Q: What is the target?

A: It is a Sce7726 family protein from a Clostridiales bacterium, possibly just one domain of it. The binder is a helical minibinder of 79 residues.

Q: Here is the target sequence: MLENDWKLRRDGPLLRDALCEFFECRYGKIRFLEEKNIGKVRADMLAVLPDGLLGIEIKSHSDGYERLKKQTQGYDTFCNLNFLCVGSIHIRAAEHVPSHWGILSMTVREGVRFEVLREPVENPNCKLMRQTELLWRGELAAILKSQNLPRYEGKSKKFICTKLCEKLPPDILRPLICDRLFERDYTRYRDSDPM

And here is the starting binder: MSERERLVIEMKTKVAEKKKTYKAAGGKLSPEEEEDVKKIIKLHLDVIADPSTDIETAKIYAAALRNFLEELVEEARSN

Backbone model:
Amino acid sequence: MLENDWKLRRDGPLLRDALCEFFECRYGKIRFLEEKNIGKVRADMLAVLPDGLLGIEIKSHSDGYERLKKQTQGYDTFCNLNFLCVGSIHIRAAEHVPSHWGILSMTVREGVRFEVLREPVENPNCKLMRQTELLWRGELAAILKSQNLPRYEGKSKKFICTKLCEKLPPDILRPLICDRLFERDYTRYRDSDPM
Amino acid sequence: MSERERLVIEMKTKVAEKKKTYKAAGGKLSPEEEEDVKKIIKLHLDVIADPSTDIETAKIYAAALRNFLEELVEEARSN
Repeated sequence: MLENDWKLRRDGPLLRDALCEFFECRYGKIRFLEEKNIGKVRADMLAVLPDGLLGIEIKSHSDGYERLKKQTQGYDTFCNLNFLCVGSIHIRAAEHVPSHWGILSMTVREGVRFEVLREPVENPNCKLMRQTELLWRGELAAILKSQNLPRYEGKSKKFICTKLCEKLPPDILRPLICDRLFERDYTRYRDSDPM
Repeated sequence: MSERERLVIEMKTKVAEKKKTYKAAGGKLSPEEEEDVKKIIKLHLDVIADPSTDIETAKIYAAALRNFLEELVEEARSN
């Protein structure tokens, strides 16, 4: 019935900046990736934490619940923790995400304010292999070297990601992935080198 | 009295108090904004009071409503 957030549309760019500030206050030094393709969906925002990825889906007035379902499945494949960000008029969307998702309420009047209505719980559907695939070949090569693993020269990226997931426990590999994503130079393109 | 019934009473009381505070602070809404505020409040209260709503969901709606009301009053005081 009340499908529109009558003020959310006009504050779109302001919303993004406010979210960045909010999560920096909560988690300290983090790095945001905006509009990042993760499999078949595009994440509104991803936050790179020291030992995991935090997904942030922003429910707009124009989005249907069918789209939200597809987005949820995509986020759950890649992210250790996920938040749904909703305005007051769209709070019903909270009923359409899994119980392990956090709920972040926003109010848009003369700025954007946030309140955590539900803390996220560790996502049981997260796939380490999918997280590993976010890295560039050069970044994968650096991890192989640091862990005294073979270079796997001439092998595909997928082969290397598979070997990393096979050879390293998640509590070792995931922080290494996050370090690389955090340190990545997004202003400079670099070709992956053969390892 | 059930936990839901207590929550409904609490939230209706908060709405009344915040409306009073909003007016006392000199709050001004256009007719369209006033109608939107009424719809938002009604949406939240209806869900909280609905017996089919589980209590955890009712609490989420109550917290969202409280946050909305506090923002409304704060904006009035800032003007």

Where do they meet?

A: The target's site spans helical residues such as I91 and E95, strand residues such as T107, E115 and L117, neighbouring loops and the N-terminus. The binder faces it with helices 2 and 3. All structures and outcomes here are computed, and none is measured.

Q: Would the E74M variant be a stronger or a weaker candidate for binding?

A: Weaker, by prediction, so it is dropped. Binder E74, in helix 3, has no lasting contact with the target. With methionine there, the complex cannot be modelled reliably, so the cause is unclear.

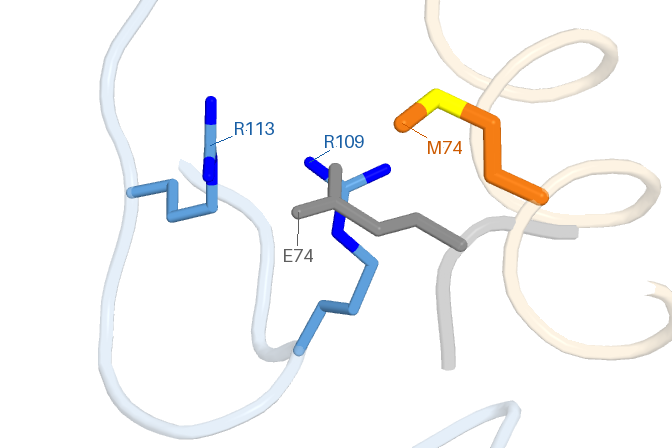
E74M is shown near target R109 and R113, with the old side chain gray, the new one orange and target residues blue. Throughout, dashed lines are the polar contacts of just the one model drawn; the text follows the consensus of the predictions, so the two can differ.

Q: Say whether E74A raises binding.

A: It is predicted to, greatly, and this becomes the best design so far. Alanine rests against target R109, and binder E71 gains a hydrogen bond to target S88. Since methionine also removes the charge yet does worse, small size probably matters, letting the helix settle closer.

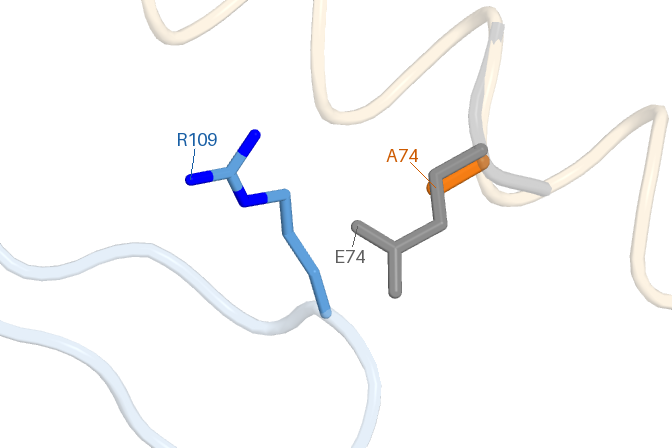
E74A is shown by target R109, with the old binder laid onto the new pose.

Q: Does A64V undermine what the best design so far does well?

A: Yes, predicted binding falls sharply, so alanine stays. Binder A64, in helix 3, lies against target I91, while valine yields no credible pose. Its branched side chain may be too bulky for that spot.

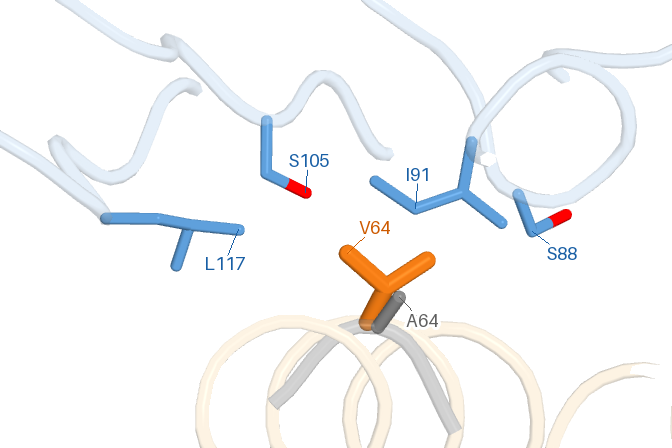
A64V is shown among target S88, I91, S105 and L117.

Q: Tell me whether E33D+S78R affects binding.

A: It seems to: predicted binding weakens greatly, and the pair is set aside. Neither binder E33 in helix 2 nor S78 at the end of helix 3 has a regular target partner. The variant has no dependable pose, and neither change can be blamed individually.

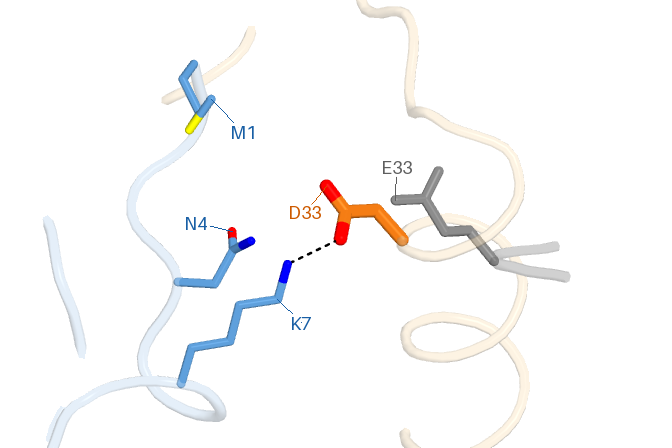
E33D is shown near target M1, N4 and K7.

Q: How does the T57P variant bind compared with the best design so far?

A: Far more weakly in the prediction, so it is discarded. Binder T57, early in helix 3, leans on target E95, but with proline no convincing complex emerges. The rigid ring may disturb how this end of the helix meets the target.

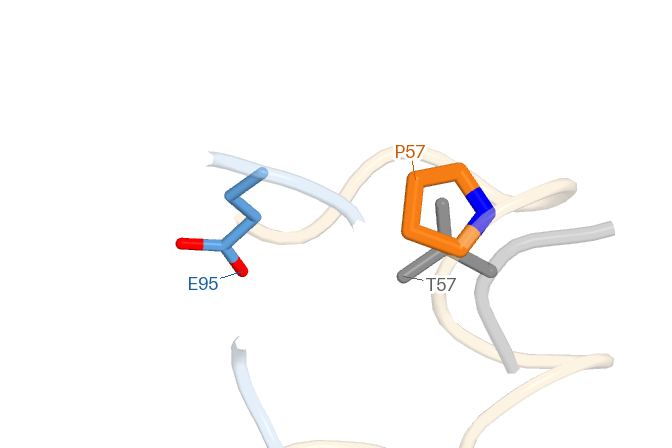
T57P is shown beside target E95.

Q: Would F68L make a stronger or a weaker candidate?

A: A much weaker one, the predictions suggest, so phenylalanine remains. From helix 3, binder F68 nestles against target L2 and I89, whereas leucine leaves the pose uncertain. Both are hydrophobic, so the ring's size and flat shape probably matter.

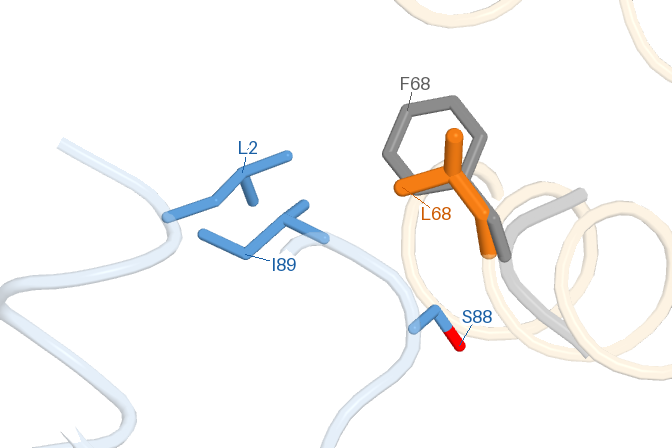
F68L is shown with target L2, S88 and I89.

Q: Say whether D50N+E75L raises binding.

A: It does in the prediction, and both changes are kept. Binder position 50 is in a loop and 75 in helix 3, and neither consistently touches the target before or after. Each change removes a negative charge, but the contacts don't explain the gain.

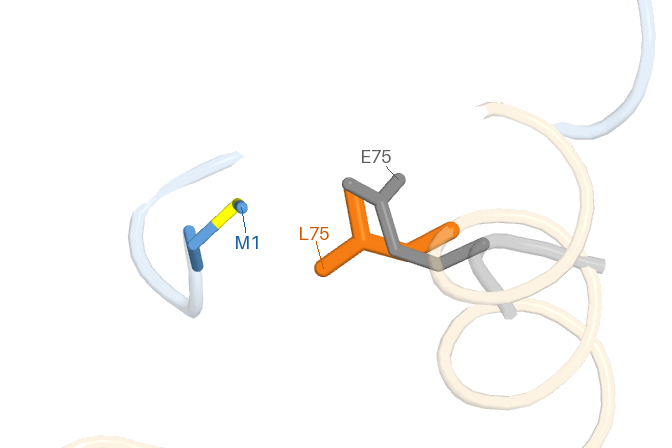
E75L is shown near target M1.

Q: Does L43A+E70A undermine the best design so far?

A: No, it is predicted to keep pace, though it is not adopted. Binder L43 in helix 2 gives up its contact with target R92, and E70 in helix 3 its contact with R109. Meanwhile binder E71 engages R109, hydrogen bonding to its backbone, and A74 reaches target E110, which may compensate.

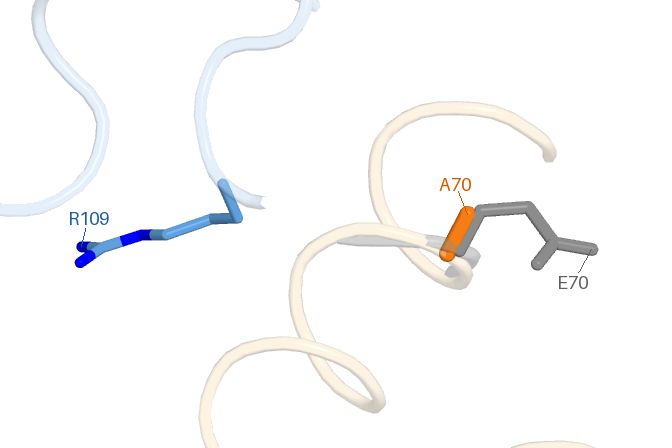
E70A is shown beside target R109.

Q: Tell me whether E33D+S52A+F68H affects binding.

A: Modelled binding weakens greatly, so none is kept. Binder E33 only grazes target L2, while D33 hydrogen bonds to target N4 and forms a salt bridge with K7. Loop position 52 stays out of contact. Binder H68 trades phenylalanine's contacts with target L2 and I89 for a hydrogen bond to D5 and contact with S88.

The pose shifts. Binder I40 and E71 gain contacts, but I60, A63 and R66 lose target I91, L117 and E115, respectively. New polar bonds apparently cannot make up for this, though no single change is isolated.

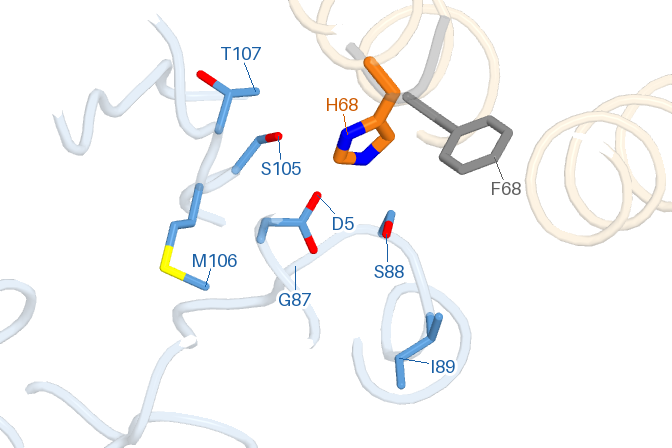
F68H is shown with nearby target residues, including D5, S88 and I89.

Q: Describe how the T57M variant binds compared with the best design so far.

A: It is predicted to bind more tightly, and it takes over. Threonine touches target E95, while methionine reaches both E95 and A94. A long, flexible, nonpolar side chain plausibly covers more of that target helix than threonine or proline can.

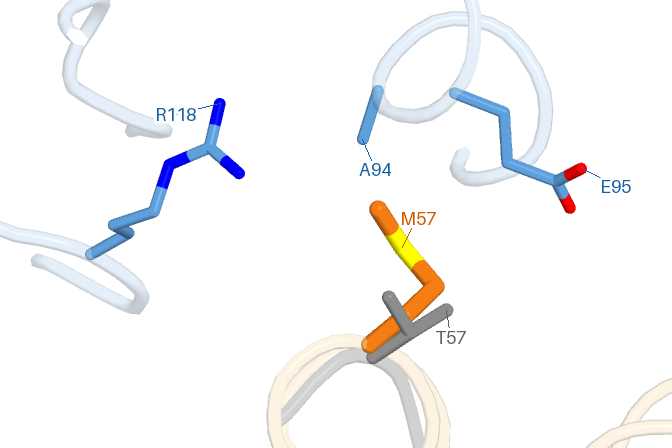
T57M is shown with target A94, E95 and R118.

Q: Would E33D alone make a stronger or a weaker candidate?

A: Neither; it is predicted to be equivalent, so E33 stays. Glutamate lies against target M1, and the shorter aspartate instead hydrogen bonds to the backbone of target L2, apparently an even trade. The earlier losses involving E33D may therefore reflect the accompanying changes or the different background.

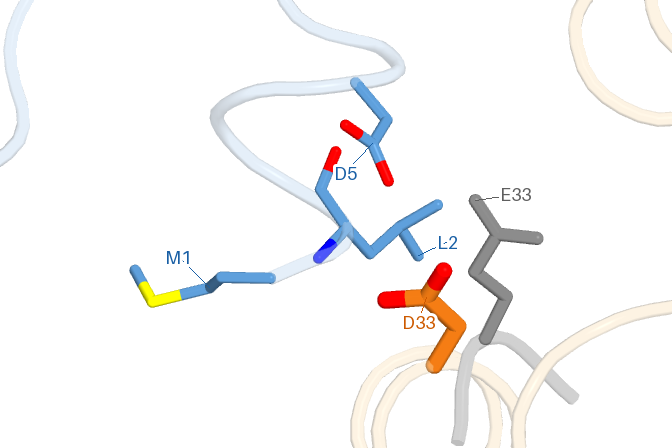
E33D is shown near target M1, L2 and D5.

Q: Say whether I55M raises binding.

A: It doesn't; predicted binding is flat, and I55 is retained. Although this binder position is in helix 3, neither side chain engages the target.

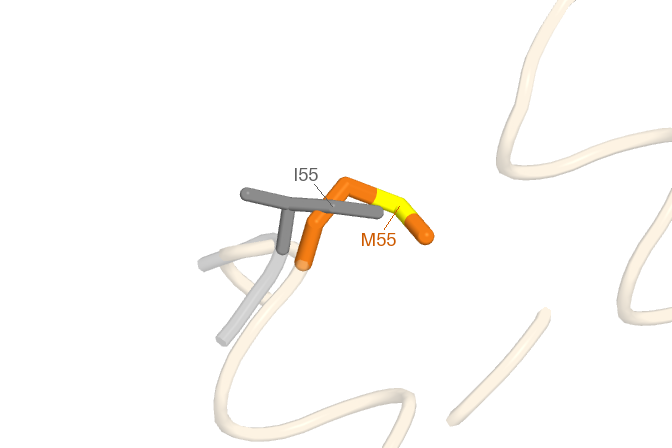
I55M is shown with no target residue close enough to draw.

Q: Does K39Q+L43N+S78R undermine the best design so far?

A: No, it is predicted to build on it, and all three are carried forward. Binder position 39, in helix 2, makes no lasting contact either way, and N43 loses leucine's faint touch on target R92. Where binder S78 has no partner, R78 brushes target V108, R109 and E110. Arginine might suit the acidic E110, but the contact is marginal, S78R also appears in a much weaker variant, and the credit cannot be divided.

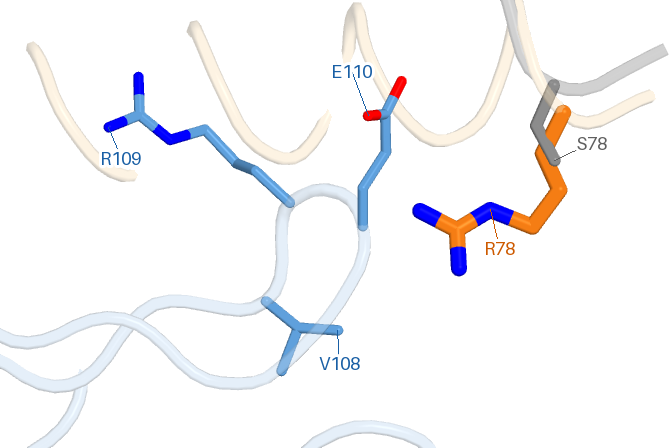
S78R is shown near target V108, R109 and E110.

Q: Tell me whether H44D affects binding.

A: It doesn't appear to in the prediction, and H44 stays. This helix 2 histidine hydrogen bonds to the backbone of target S88 and rests on I91. Aspartate only skims I91, and binder A64 loses contact with S88. The histidine's hydrogen bond thus seems dispensable here.

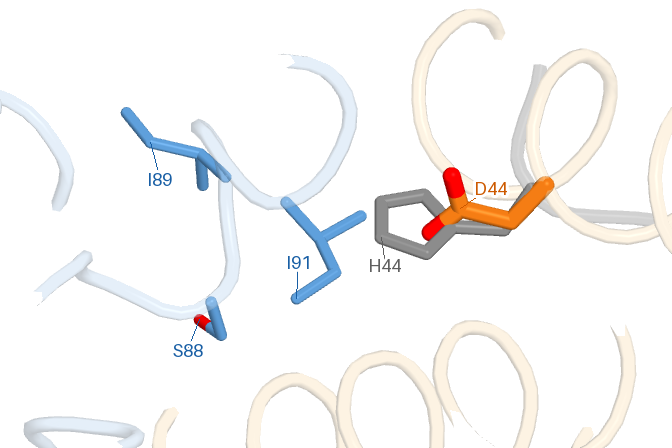
H44D is shown with target S88, I89 and I91.

Q: How does S2T+K19L+K38E compare with the best design so far?

A: It is expected to bind about as well, and is not taken up. These binder positions, in the opening loop, helix 1 and helix 2, have no steady target partners before or after, which may be why even a charge reversal passes unnoticed.

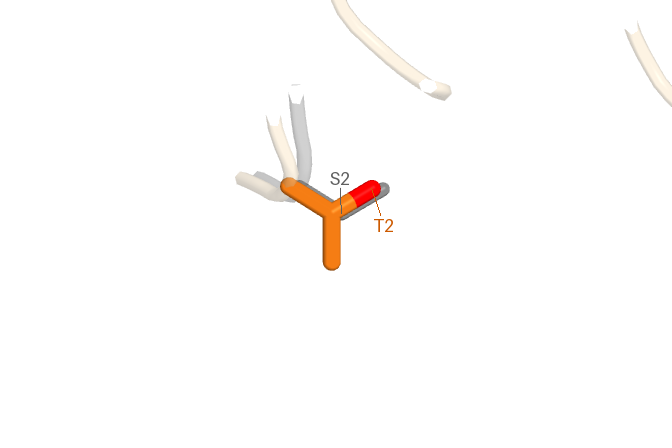
S2T is shown with no target residue within drawing range.

Q: Would A25L+E33D+A62G make a stronger or a weaker candidate?

A: Neither, by prediction, so the design stands. Binder positions 25 in helix 1 and 62 in helix 3 remain off the interface. D33 loses glutamate's contact with target M1 and gains nothing, suggesting that this contact contributes little.

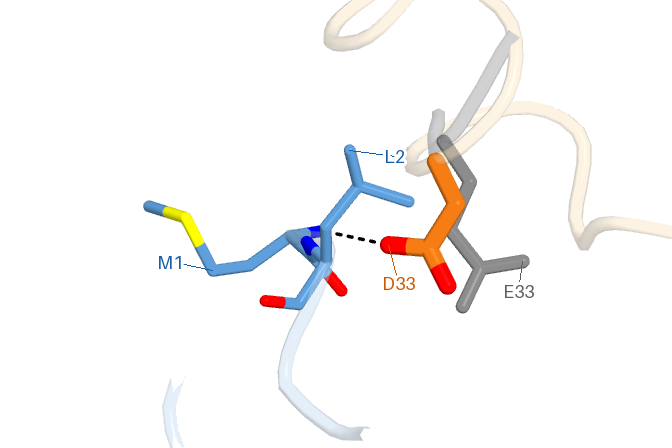
E33D is shown by target M1 and L2.

Q: Say whether M57T+L75E raises binding.

A: It doesn't; it lowers predicted binding, so M57 and L75 remain. Threonine keeps target E95 but loses A94. Binder L75 by now rests on target M1, a contact glutamate does not make, and binder E33 loses M1 too. Less nonpolar contact at both ends of helix 3 is a likely cause, though only position 57 has been compared alone.

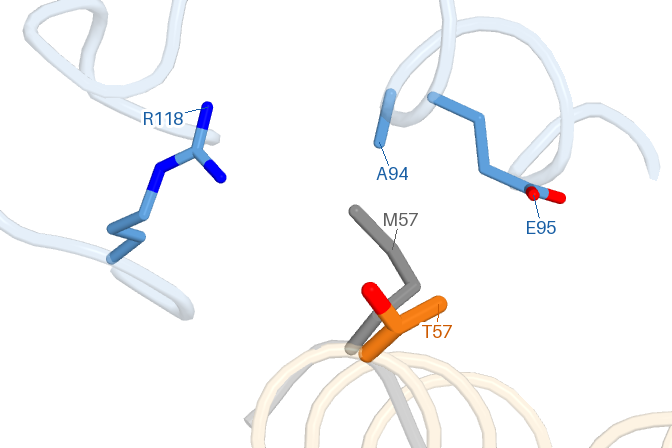
M57T is shown with target A94, E95 and R118.

Q: Does Y61H+A63M undermine the best design so far?

A: Yes, predicted binding drops, and neither helix 3 change is kept. Binder Y61 lies on target I91 and E95 and hydrogen bonds to E95. Histidine keeps that bond and I91, but otherwise leans on R92 instead of E95. Binder M63 touches target L117, as alanine does. Binder V47 and L72 even gain contacts, with target R92 and L2, so the contacts don't readily explain the loss.

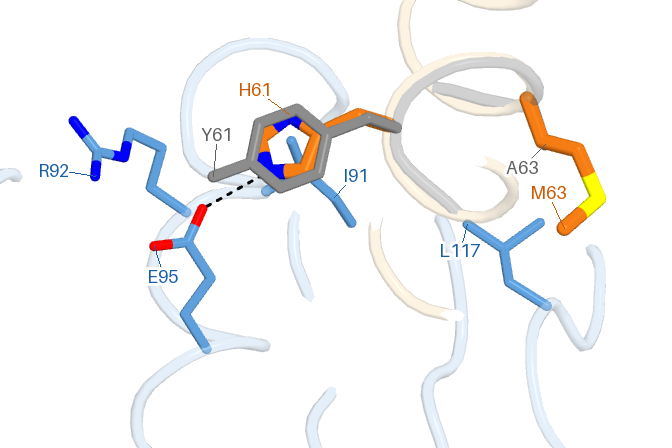
Y61H+A63M is shown with target I91, R92, E95 and L117.

Q: Which design is best overall?

A: The one carrying K39Q+L43N+D50N+T57M+E74A+E75L+S78R. It is predicted to bind far better than the start, with a confidently modelled interface.

Its sequence is: MSERERLVIEMKTKVAEKKKTYKAAGGKLSPEEEEDVKQIIKNHLDVIANPSTDIEMAKIYAAALRNFLEELVALARRN

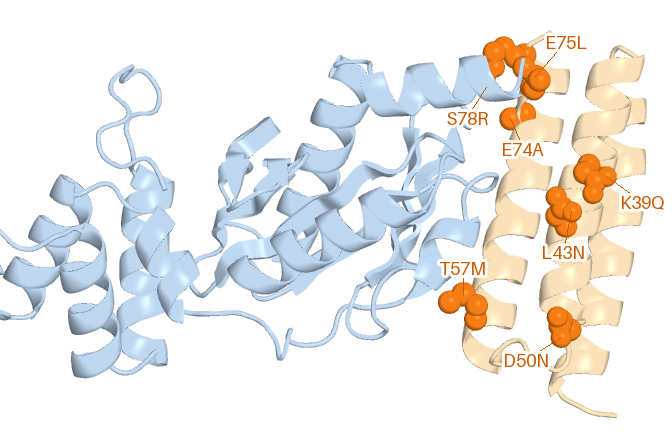
The final complex is shown with the target pale blue, the binder pale orange and side chains that differ from the start as orange spheres.

Q: What does this target want from a binder?

A: The predictions favor an interface carried by helix 3. They prefer small alanines at binder 64, against target S88 and I91, and at 74, against R109. They favor phenylalanine at 68, on target L2 and I89, and methionine at 57, across A94 and E95. Binder L75 on target M1, Y61 on I91 and E95, and A63 on L117 are supported only by combined changes.

Other modelled contacts are never varied. Binder I40 lies on target I89, and I60 on I91 and L117. Among the polar ones, binder R66 pairs with target E115, N67 hydrogen bonds to S105 and E115, and E71 to S88 and the backbone of V108.

Binder positions 33, 44 and 55 look more forgiving. The predictions argue against added bulk at 64 or 74, proline at 57 and giving up the phenylalanine at 68.